Q: The target is the transcription regulator AsnC/Lrp ligand binding domain-containing protein from Raineyella.

Target sequence: MVGTAEAGATQVAAAQVEAYVLVQTEVGRSEEVTAAIRSIAGVVHADGVTGPYDVIVRAHATDMMALGRLIRAVQEVDGIARTVTCPVMAE

Starting antibody Fv: VH: QVQLVQSGAEVKKPGASVKVSCKAFGYTFTDYEIHWVRQAPGQGLEWVGWIRISKGKTNYAQKFQGRVTMTRDTSISTAYMELSRLRSDDTAVYYCARYDDLYNNSDIWGQGTMVTVSS VL: DIQMTQSPSSVSASVGDRVTIACRASESIMFALNWYQQRPGKAPQLLIYAASSLHSGVPSRFSGSGSGTDFTLTINSLQPEDFATYYCQQTFLDPLTFGGGTKLEIK

This is the structural model for those sequences.
């Protein structure tokens, strides 16, 4: 939280939820999909990978509702076939 | 209350088409996928495909490619599955289910629609 | 396609028994495995998702375990209402295939 006049106050970090999102793309589109995903607010990073999925995304949000909206935003990127969400366990 | 209500039973002849509806209540319809699953009498569950409600993107099991079309009408919170060129082995109960991409599961199911294909 | 194999195809047990049902995937699905209960004449109902996470409202006598290719559903202290058929489903890759089902008969 930025903008408080109490500069010495300890900021309590907002609760954060994180997830990995495994992404399958349409054939030949993984590079463009990776780039598009990187521009979505809440995406920490996205990497093209080998294996049954084409892109692995690390994302964070303030709560599970916001994470759901982020997942939908990822799914709306043109060239995505399917996503699987793996929420990160708190610890 | 969150629920899915499907259209009533259908009896069709081989070669015809059937269109089953699935109306959503009590949740934001565009936030989810609708998956279609069928069950032939005395048999197990078979995944047919999904529709992502927000923009209407679909994916179908290969055995149904070219015969199934999934659509939705967001103004009435209703999803549809149309199966064409029906044959007797398409006789089944057809379920719609809400699929939550956050948890990767189908947590709400319609009551099922019996489709009988006979001459 | 990922094939899901359930065993046994049927089981008879008494109220109060512990029952385990196995599900095996033809290739690794990590933990992307759901369990559904289907009572006669009814739609399936979600029991377990992500291999071991209990769905809201499901009694604690149900539990799931496993990862990779080998998964189990356990029912502790079987109740009369648990008479049903149980299906596993993988959600790792389309098509999201189901196991063949395990019919649980209460003696």
């Amino acid at each position: 939280m930025v903008g408080t006049a109490e500069a010495g106050a300890t900021q309590v970090a907002a609760a954060q939820v994180e997830a990995y999102v495994l992404v399958q793309t349409e054939v030949g589109r993984s590079e463009e999909v990776t780039a598009a995903i990187r521009s979505i607010a809440g995406v920490v990073h996205a990497d093209g990978v080998t294996g049954p999925y084409d892109v692995i995304v690390r994302a964070h949000a303030t709560d599970m509702m916001a994470l759901g909206r982020l997942i939908r935003a990822v799914q709306e990127v043109d060239g995505i076939a399917r996503t699987v969400t793996c929420p990160v366990m708190a610890e | 209350q969150v629920q899915l209500v499907q259209s009533g039973a259908e009896v069709k002849k081989p070669g015809a088409s059937v269109k089953v509806s699935c109306k959503a209540f009590g949740y934001t319809f565009t936030d989810y996928e609708i998956h279609w699953v069928r069950q032939a009498p005395g048999q197990g569950l078979e995944w047919v495909g999904w529709i992502r409600i927000s923009k209407g993107k679909t994916n179908y099991a290969q055995k149904f490619q070219g015969r199934v079309t999934m659509t939705r009408d967001t103004s009435i919170s209703t999803a549809y599955m149309e199966l064409s060129r029906l044959r007797s082995d398409d006789t089944a109960v057809y379920y719609c289910a809400r699929y939550d991409d956050l948890y990767n599961n189908s947590d709400i199911w319609g009551q099922g629609t019996m489709v009988t294909v006979s001459s | 396609d990922i094939q899901m194999t359930q065993s046994p195809s049927s089981v008879s047990a008494s109220v109060g028994d512990r029952v385990t049902i196995a599900c095996r995937a033809s290739e690794s699905i990590m933990f992307a495995l759901n369990w559904y209960q289907q009572r006669p004449g009814k739609a399936p109902q979600l029991l377990i998702y992500a291999a071991s996470s209990l769905h809201s409202g499901v009694p604690s006598r149900f539990s799931g375990s496993g990862s990779g290719t080998d998964f189990t559903l356990t029912i502790n202290s079987l109740q009369p209402e648990d008479f049903a058929t149980y299906y596993c489903q993988q959600t790792f890759l389309d098509p999201l295939t189901f196991g063949g089902g395990t019919k649980l008969e209460i003696k």

A: All structures and binding effects discussed here are computed predictions rather than measurements.

Q: With each chain numbered sequentially, H: and L: marking the antibody's heavy and light chains and target residues unprefixed, what do H:Asp31His and L:Phe92Tyr do together?

A: They give a large predicted gain, and this mutant becomes the baseline. In CDR-H1, histidine still rests against Arg72 but gives up aspartate's salt bridge. In CDR-L3, tyrosine keeps phenylalanine's packing against Pro52 and Tyr53 and its backbone hydrogen bond to Tyr53. These contacts don't explain the gain, and this mutant alone cannot assign credit.

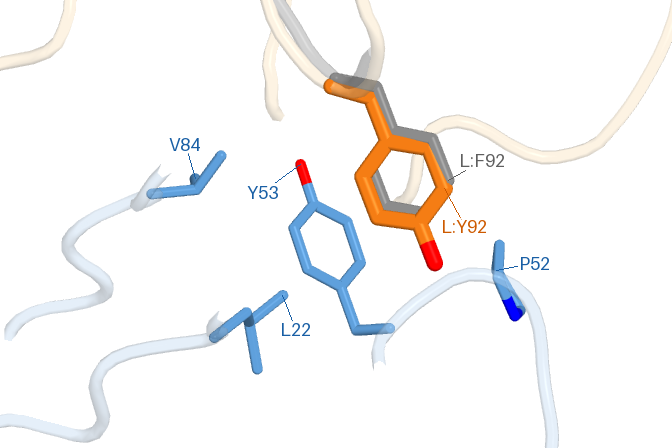
L:Phe92Tyr beside Leu22, Pro52, Tyr53 and Val84, with the old side chain gray, the new one orange and target residues blue. Each close-up shows one of several predicted models, with close polar atoms joined by dashes; the discussion ignores those that don't recur across predictions.

Q: What about H:Leu102Ser?

A: Predicted affinity is lower, so leucine stays. This CDR-H3 residue lies against Met64, Leu67 and Gly68 on a target helix, which the small, polar serine only grazes. H:Asn104 picks up packing with Thr85, while H:Asp101 loses its packing with Gln75. Reduced hydrophobic contact is the likely cost.

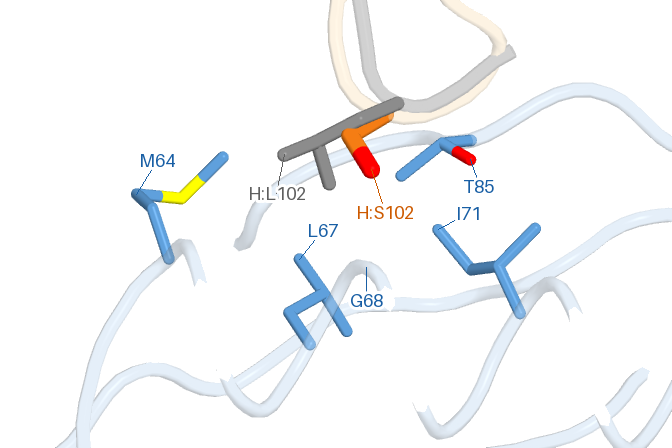
H:Leu102Ser with target residues Met64, Leu67, Gly68, Ile71 and Thr85.

Q: How does H:Arg52Tyr with H:Leu102Val fare?

A: The pair brings a predicted loss and is dropped. In CDR-H2, tyrosine keeps arginine's contact with Gln75 and adds packing and a hydrogen bond with Glu76. Valine, shorter than leucine, merely brushes the patch around Met64. That may outweigh the added contacts, though neither replacement is isolated.

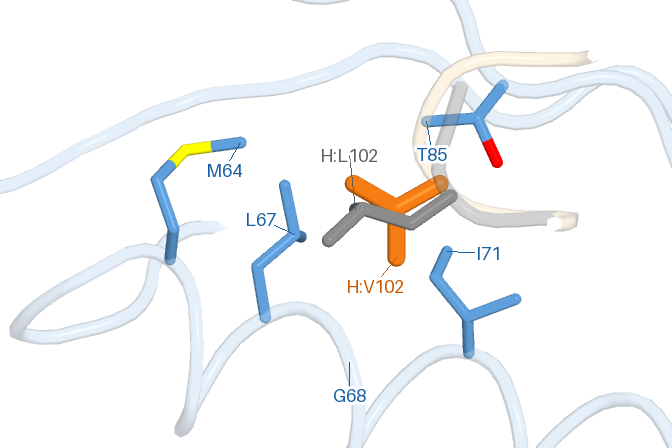
H:Leu102Val with target residues Met64, Leu67, Gly68, Ile71 and Thr85.

Q: And H:His31Gln with H:Arg52Phe?

A: Predicted affinity is much lower, and the baseline stands. The original residues lie against Arg72 and Gln75, respectively. The mutant loses a ring at one site and a positive charge at the other, but it cannot be placed reliably on the target, so its contacts are unknown.

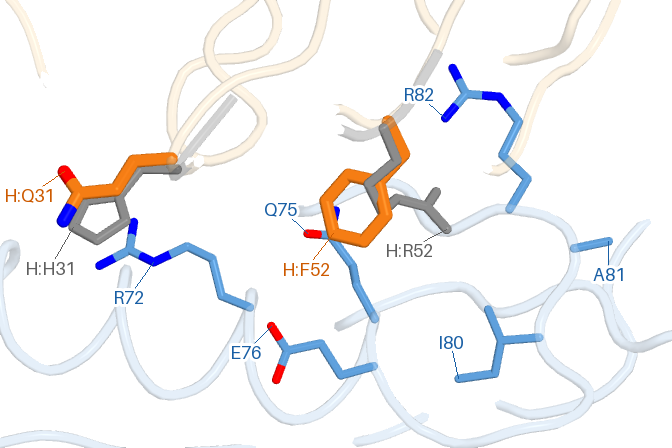
H:His31Gln and H:Arg52Phe with target residues including Arg72, Gln75 and Glu76.

Q: What happens with L:Asp94Glu?

A: There is a large predicted loss, so aspartate remains. Glutamate preserves this CDR-L3 position's salt bridge to Arg82 and adds packing against it. Elsewhere, L:Tyr92 gains contact with Leu22 and H:Leu102 loses its packing with Gly68. The extra methylene might shift how the antibody sits, but the contacts hardly account for so large an effect.

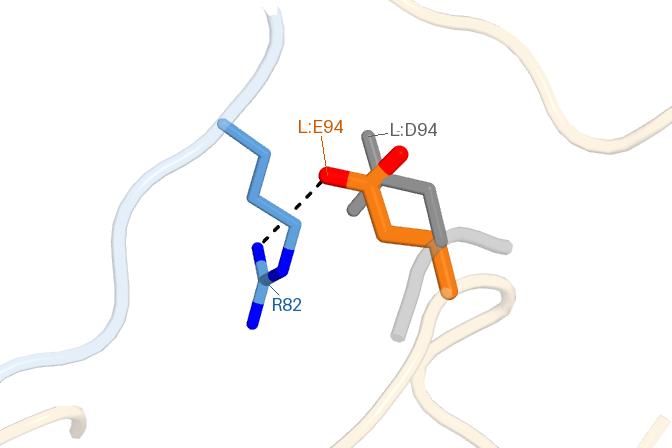
L:Asp94Glu beside the target's Arg82.

Q: What comes of H:Tyr99Phe plus L:Phe31Arg?

A: Predicted affinity is far lower, and neither is kept. In the baseline, H:Tyr99 in CDR-H3 lightly touches Arg82, and L:Phe31 in CDR-L1 grazes Cys86. The mutant has no dependable binding geometry. The missing hydroxyl, the charge replacing a nonpolar ring, or both could be responsible.

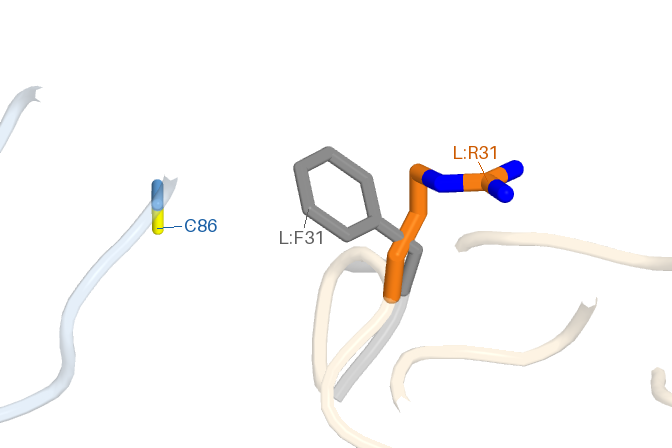
L:Phe31Arg beside the target's Cys86.

Q: What about L:Tyr92Phe, which restores the starting residue?

A: Predicted affinity is essentially unchanged, and the baseline keeps tyrosine. Both rings lie against Pro52 and Tyr53, and the hydrogen bond to Tyr53 uses the backbone, so the hydroxyl looks dispensable. This points to H:Asp31His as the main source of the first mutant's predicted gain.

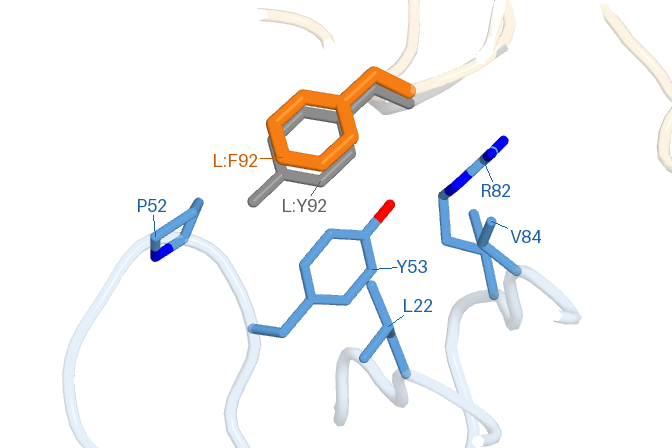
L:Tyr92Phe with target residues Leu22, Pro52, Tyr53, Arg82 and Val84.

Q: Next door, what does L:Leu93Val do?

A: It causes a predicted loss, so leucine is retained. Leucine reaches both Pro52 and Tyr53, whereas valine packs only against Tyr53. Both are hydrophobic, but valine seems too short to cover this target loop.

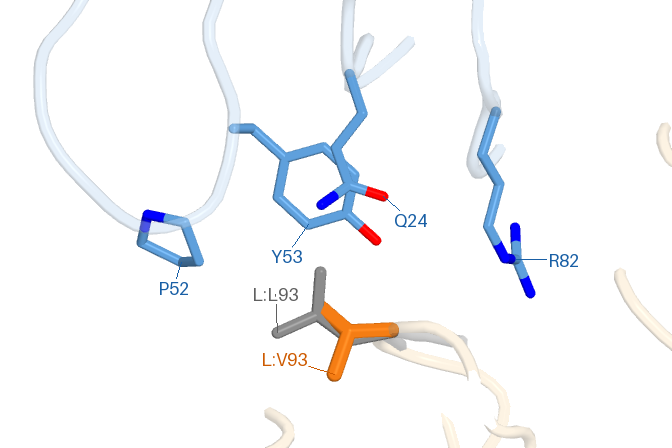
L:Leu93Val with target residues Gln24, Pro52, Tyr53 and Arg82.

Q: How about L:Tyr92Ile together with L:Asp94Trp?

A: The predicted loss is large, and both are discarded. The pair removes the ring facing Pro52 and Tyr53 and swaps Arg82's salt-bridge partner for a bulky, neutral side chain. Either could hurt, and no trustworthy model of the complex emerges to show new contacts.

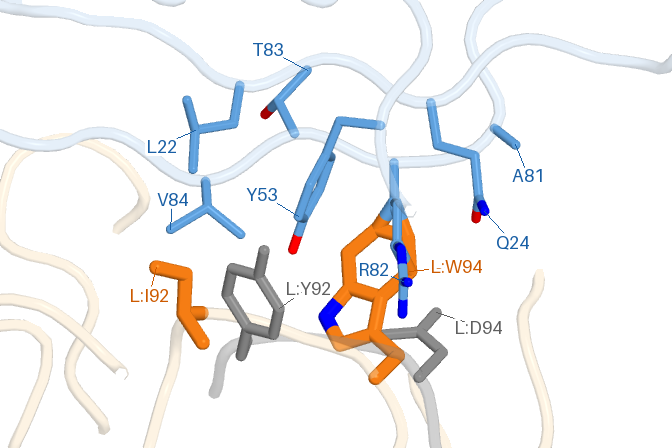
L:Tyr92Ile and L:Asp94Trp with target residues including Leu22, Tyr53, Arg82 and Val84.

Q: And L:Tyr92Glu alone?

A: Predicted affinity is much lower, so tyrosine stays. The mutant's position on the target is uncertain. Since phenylalanine serves about as well as tyrosine, the surface at Pro52 and Tyr53 probably prefers an aromatic ring to a carboxylate, which is costly to shield from water.

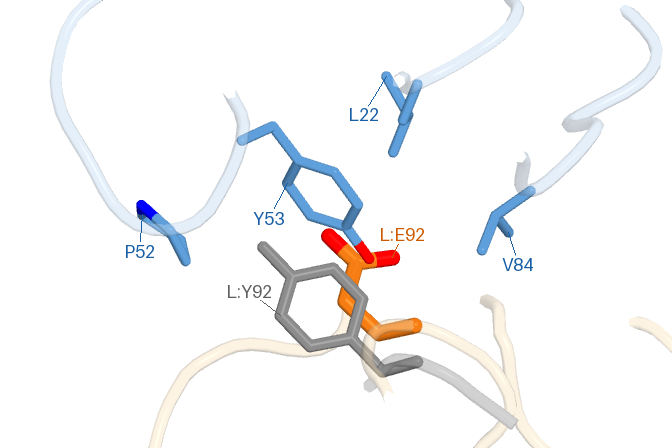
L:Tyr92Glu with target residues Leu22, Pro52, Tyr53 and Val84.

Q: What is the effect of H:Tyr99Gln?

A: A large predicted loss leaves the baseline as it is. Tyrosine hydrogen-bonds to Arg82 in the starting design but only skims it in the baseline, and the glutamine mutant has no reliable placement. So light a contact doesn't explain the loss. Perhaps the ring supports the shape of CDR-H3.

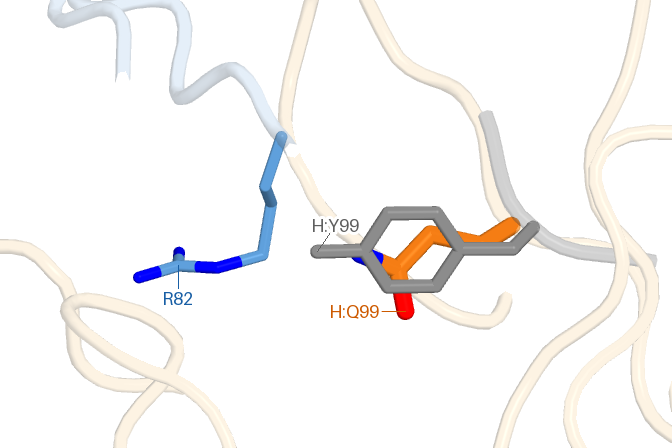
H:Tyr99Gln beside the target's Arg82.

Q: How does H:His31Tyr compare?

A: Its predicted affinity is lower, and histidine is kept. Either ring rests against Arg72, and the mutant adds contact between L:Tyr92 and Leu22, so the contacts offer no clear cause. Histidine's compact, usually neutral ring may fit here better than either tyrosine or aspartate.

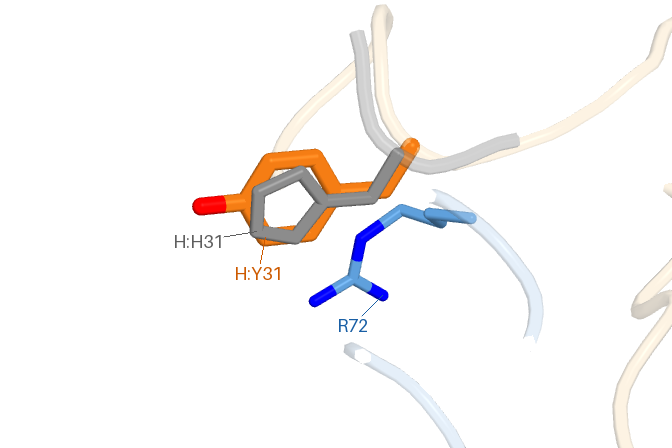
H:His31Tyr beside the target's Arg72.

Q: What about L:Thr91Val?

A: Predicted affinity is higher, and valine joins the baseline. This CDR-L3 position makes a backbone hydrogen bond to Arg82 before and after, so the contacts leave the gain unexplained. Valine resembles threonine with a methyl in place of the hydroxyl, which might help the loop pack internally.

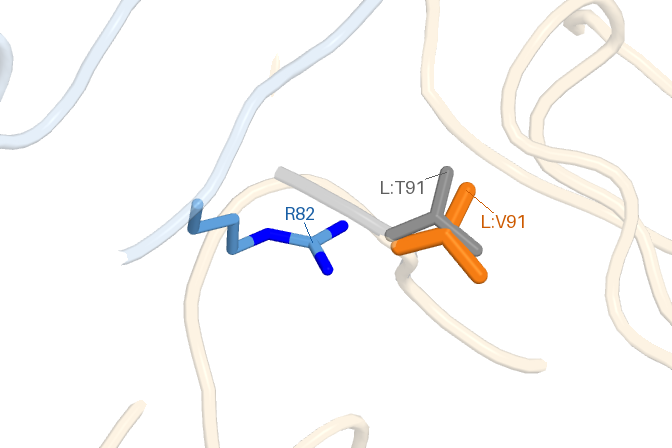
L:Thr91Val beside the target's Arg82.

Q: What does L:Ala32Leu do?

A: It yields a predicted gain and is carried forward. Alanine in CDR-L1 has no consistent contact with the target, while leucine reaches Val84 on a target strand. The longer side chain plausibly helps by burying more nonpolar surface.

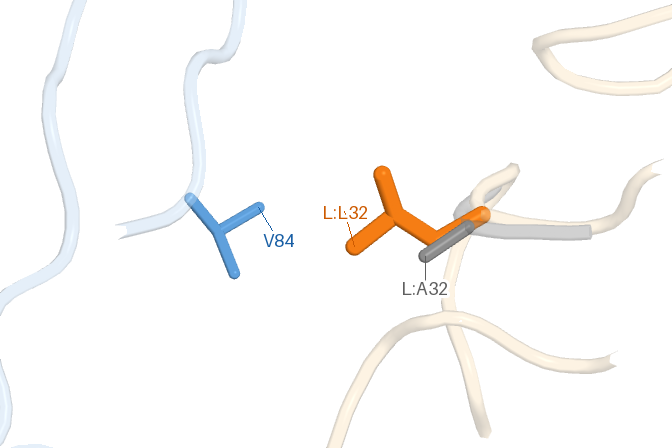
L:Ala32Leu beside the target's Val84.

Q: And H:Leu102Ile?

A: Predicted affinity is far lower, so leucine remains. Isoleucine keeps the packing with Gly68 but loses it with Met64 and Leu67, and H:Asp101 no longer packs against Gln75. The two side chains match in size, but isoleucine branches nearer the backbone, suggesting that shape matters here as well as hydrophobicity.

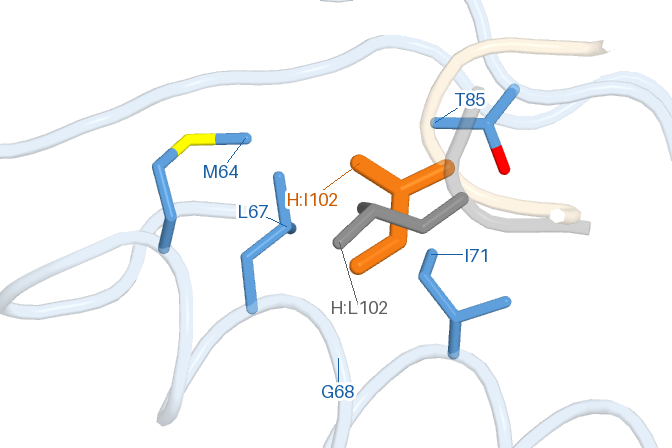
H:Leu102Ile with target residues Met64, Leu67, Gly68, Ile71 and Thr85.

Q: Which design is best overall?

A: The one carrying H:Asp31His, L:Ala32Leu, L:Thr91Val and L:Phe92Tyr. Its predicted affinity is much higher than the starting antibody's, and its interface is modelled with confidence.

Final sequence: VH: QVQLVQSGAEVKKPGASVKVSCKAFGYTFTHYEIHWVRQAPGQGLEWVGWIRISKGKTNYAQKFQGRVTMTRDTSISTAYMELSRLRSDDTAVYYCARYDDLYNNSDIWGQGTMVTVSS VL: DIQMTQSPSSVSASVGDRVTIACRASESIMFLLNWYQQRPGKAPQLLIYAASSLHSGVPSRFSGSGSGTDFTLTINSLQPEDFATYYCQQVYLDPLTFGGGTKLEIK

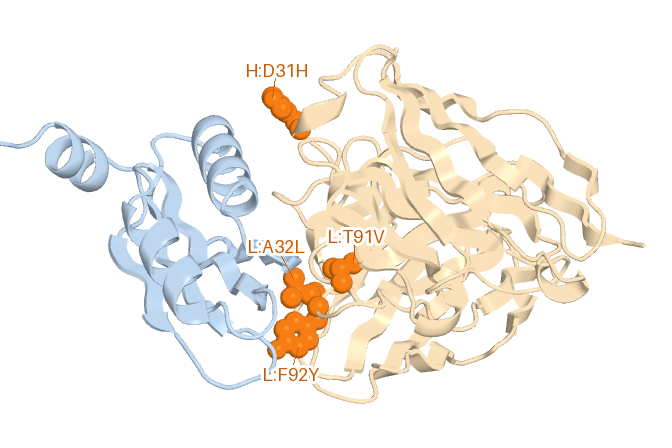
The whole final complex, with the target pale blue, the binder pale orange and side chains that differ from the start as orange spheres.

Q: What does this target want from a binder?

A: The predictions favor well-fitted nonpolar contacts: leucine at H:102 against Met64, Leu67 and Gly68, leucine at L:32 against Val84, and tyrosine or phenylalanine at L:92 with leucine at L:93 against Pro52 and Tyr53. They also favor histidine at H:31 against Arg72 and, around Arg82, aspartate at L:94, valine at L:91 and tyrosine at H:99.

The modelled interface also includes hydrogen bonds from H:Asp101 to Gln75 and Thr85, H:Asn104 to Thr85 and H:Lys55 to Glu76, plus a salt bridge from H:Lys57 to Glu26. H:Arg52 lies against Gln75, H:Tyr103 against Met64 and L:Phe31 against Cys86. None of these antibody residues is replaced alone, so their preferences remain open.

The predictions argue against shortening the leucines at H:102 and L:93, branching near the backbone at H:102, enlarging the ring at H:31, and trading the rings at L:92 or H:99 for flexible polar side chains. Even a replacement that keeps the charge, like L:Asp94Glu, can bring a large predicted loss.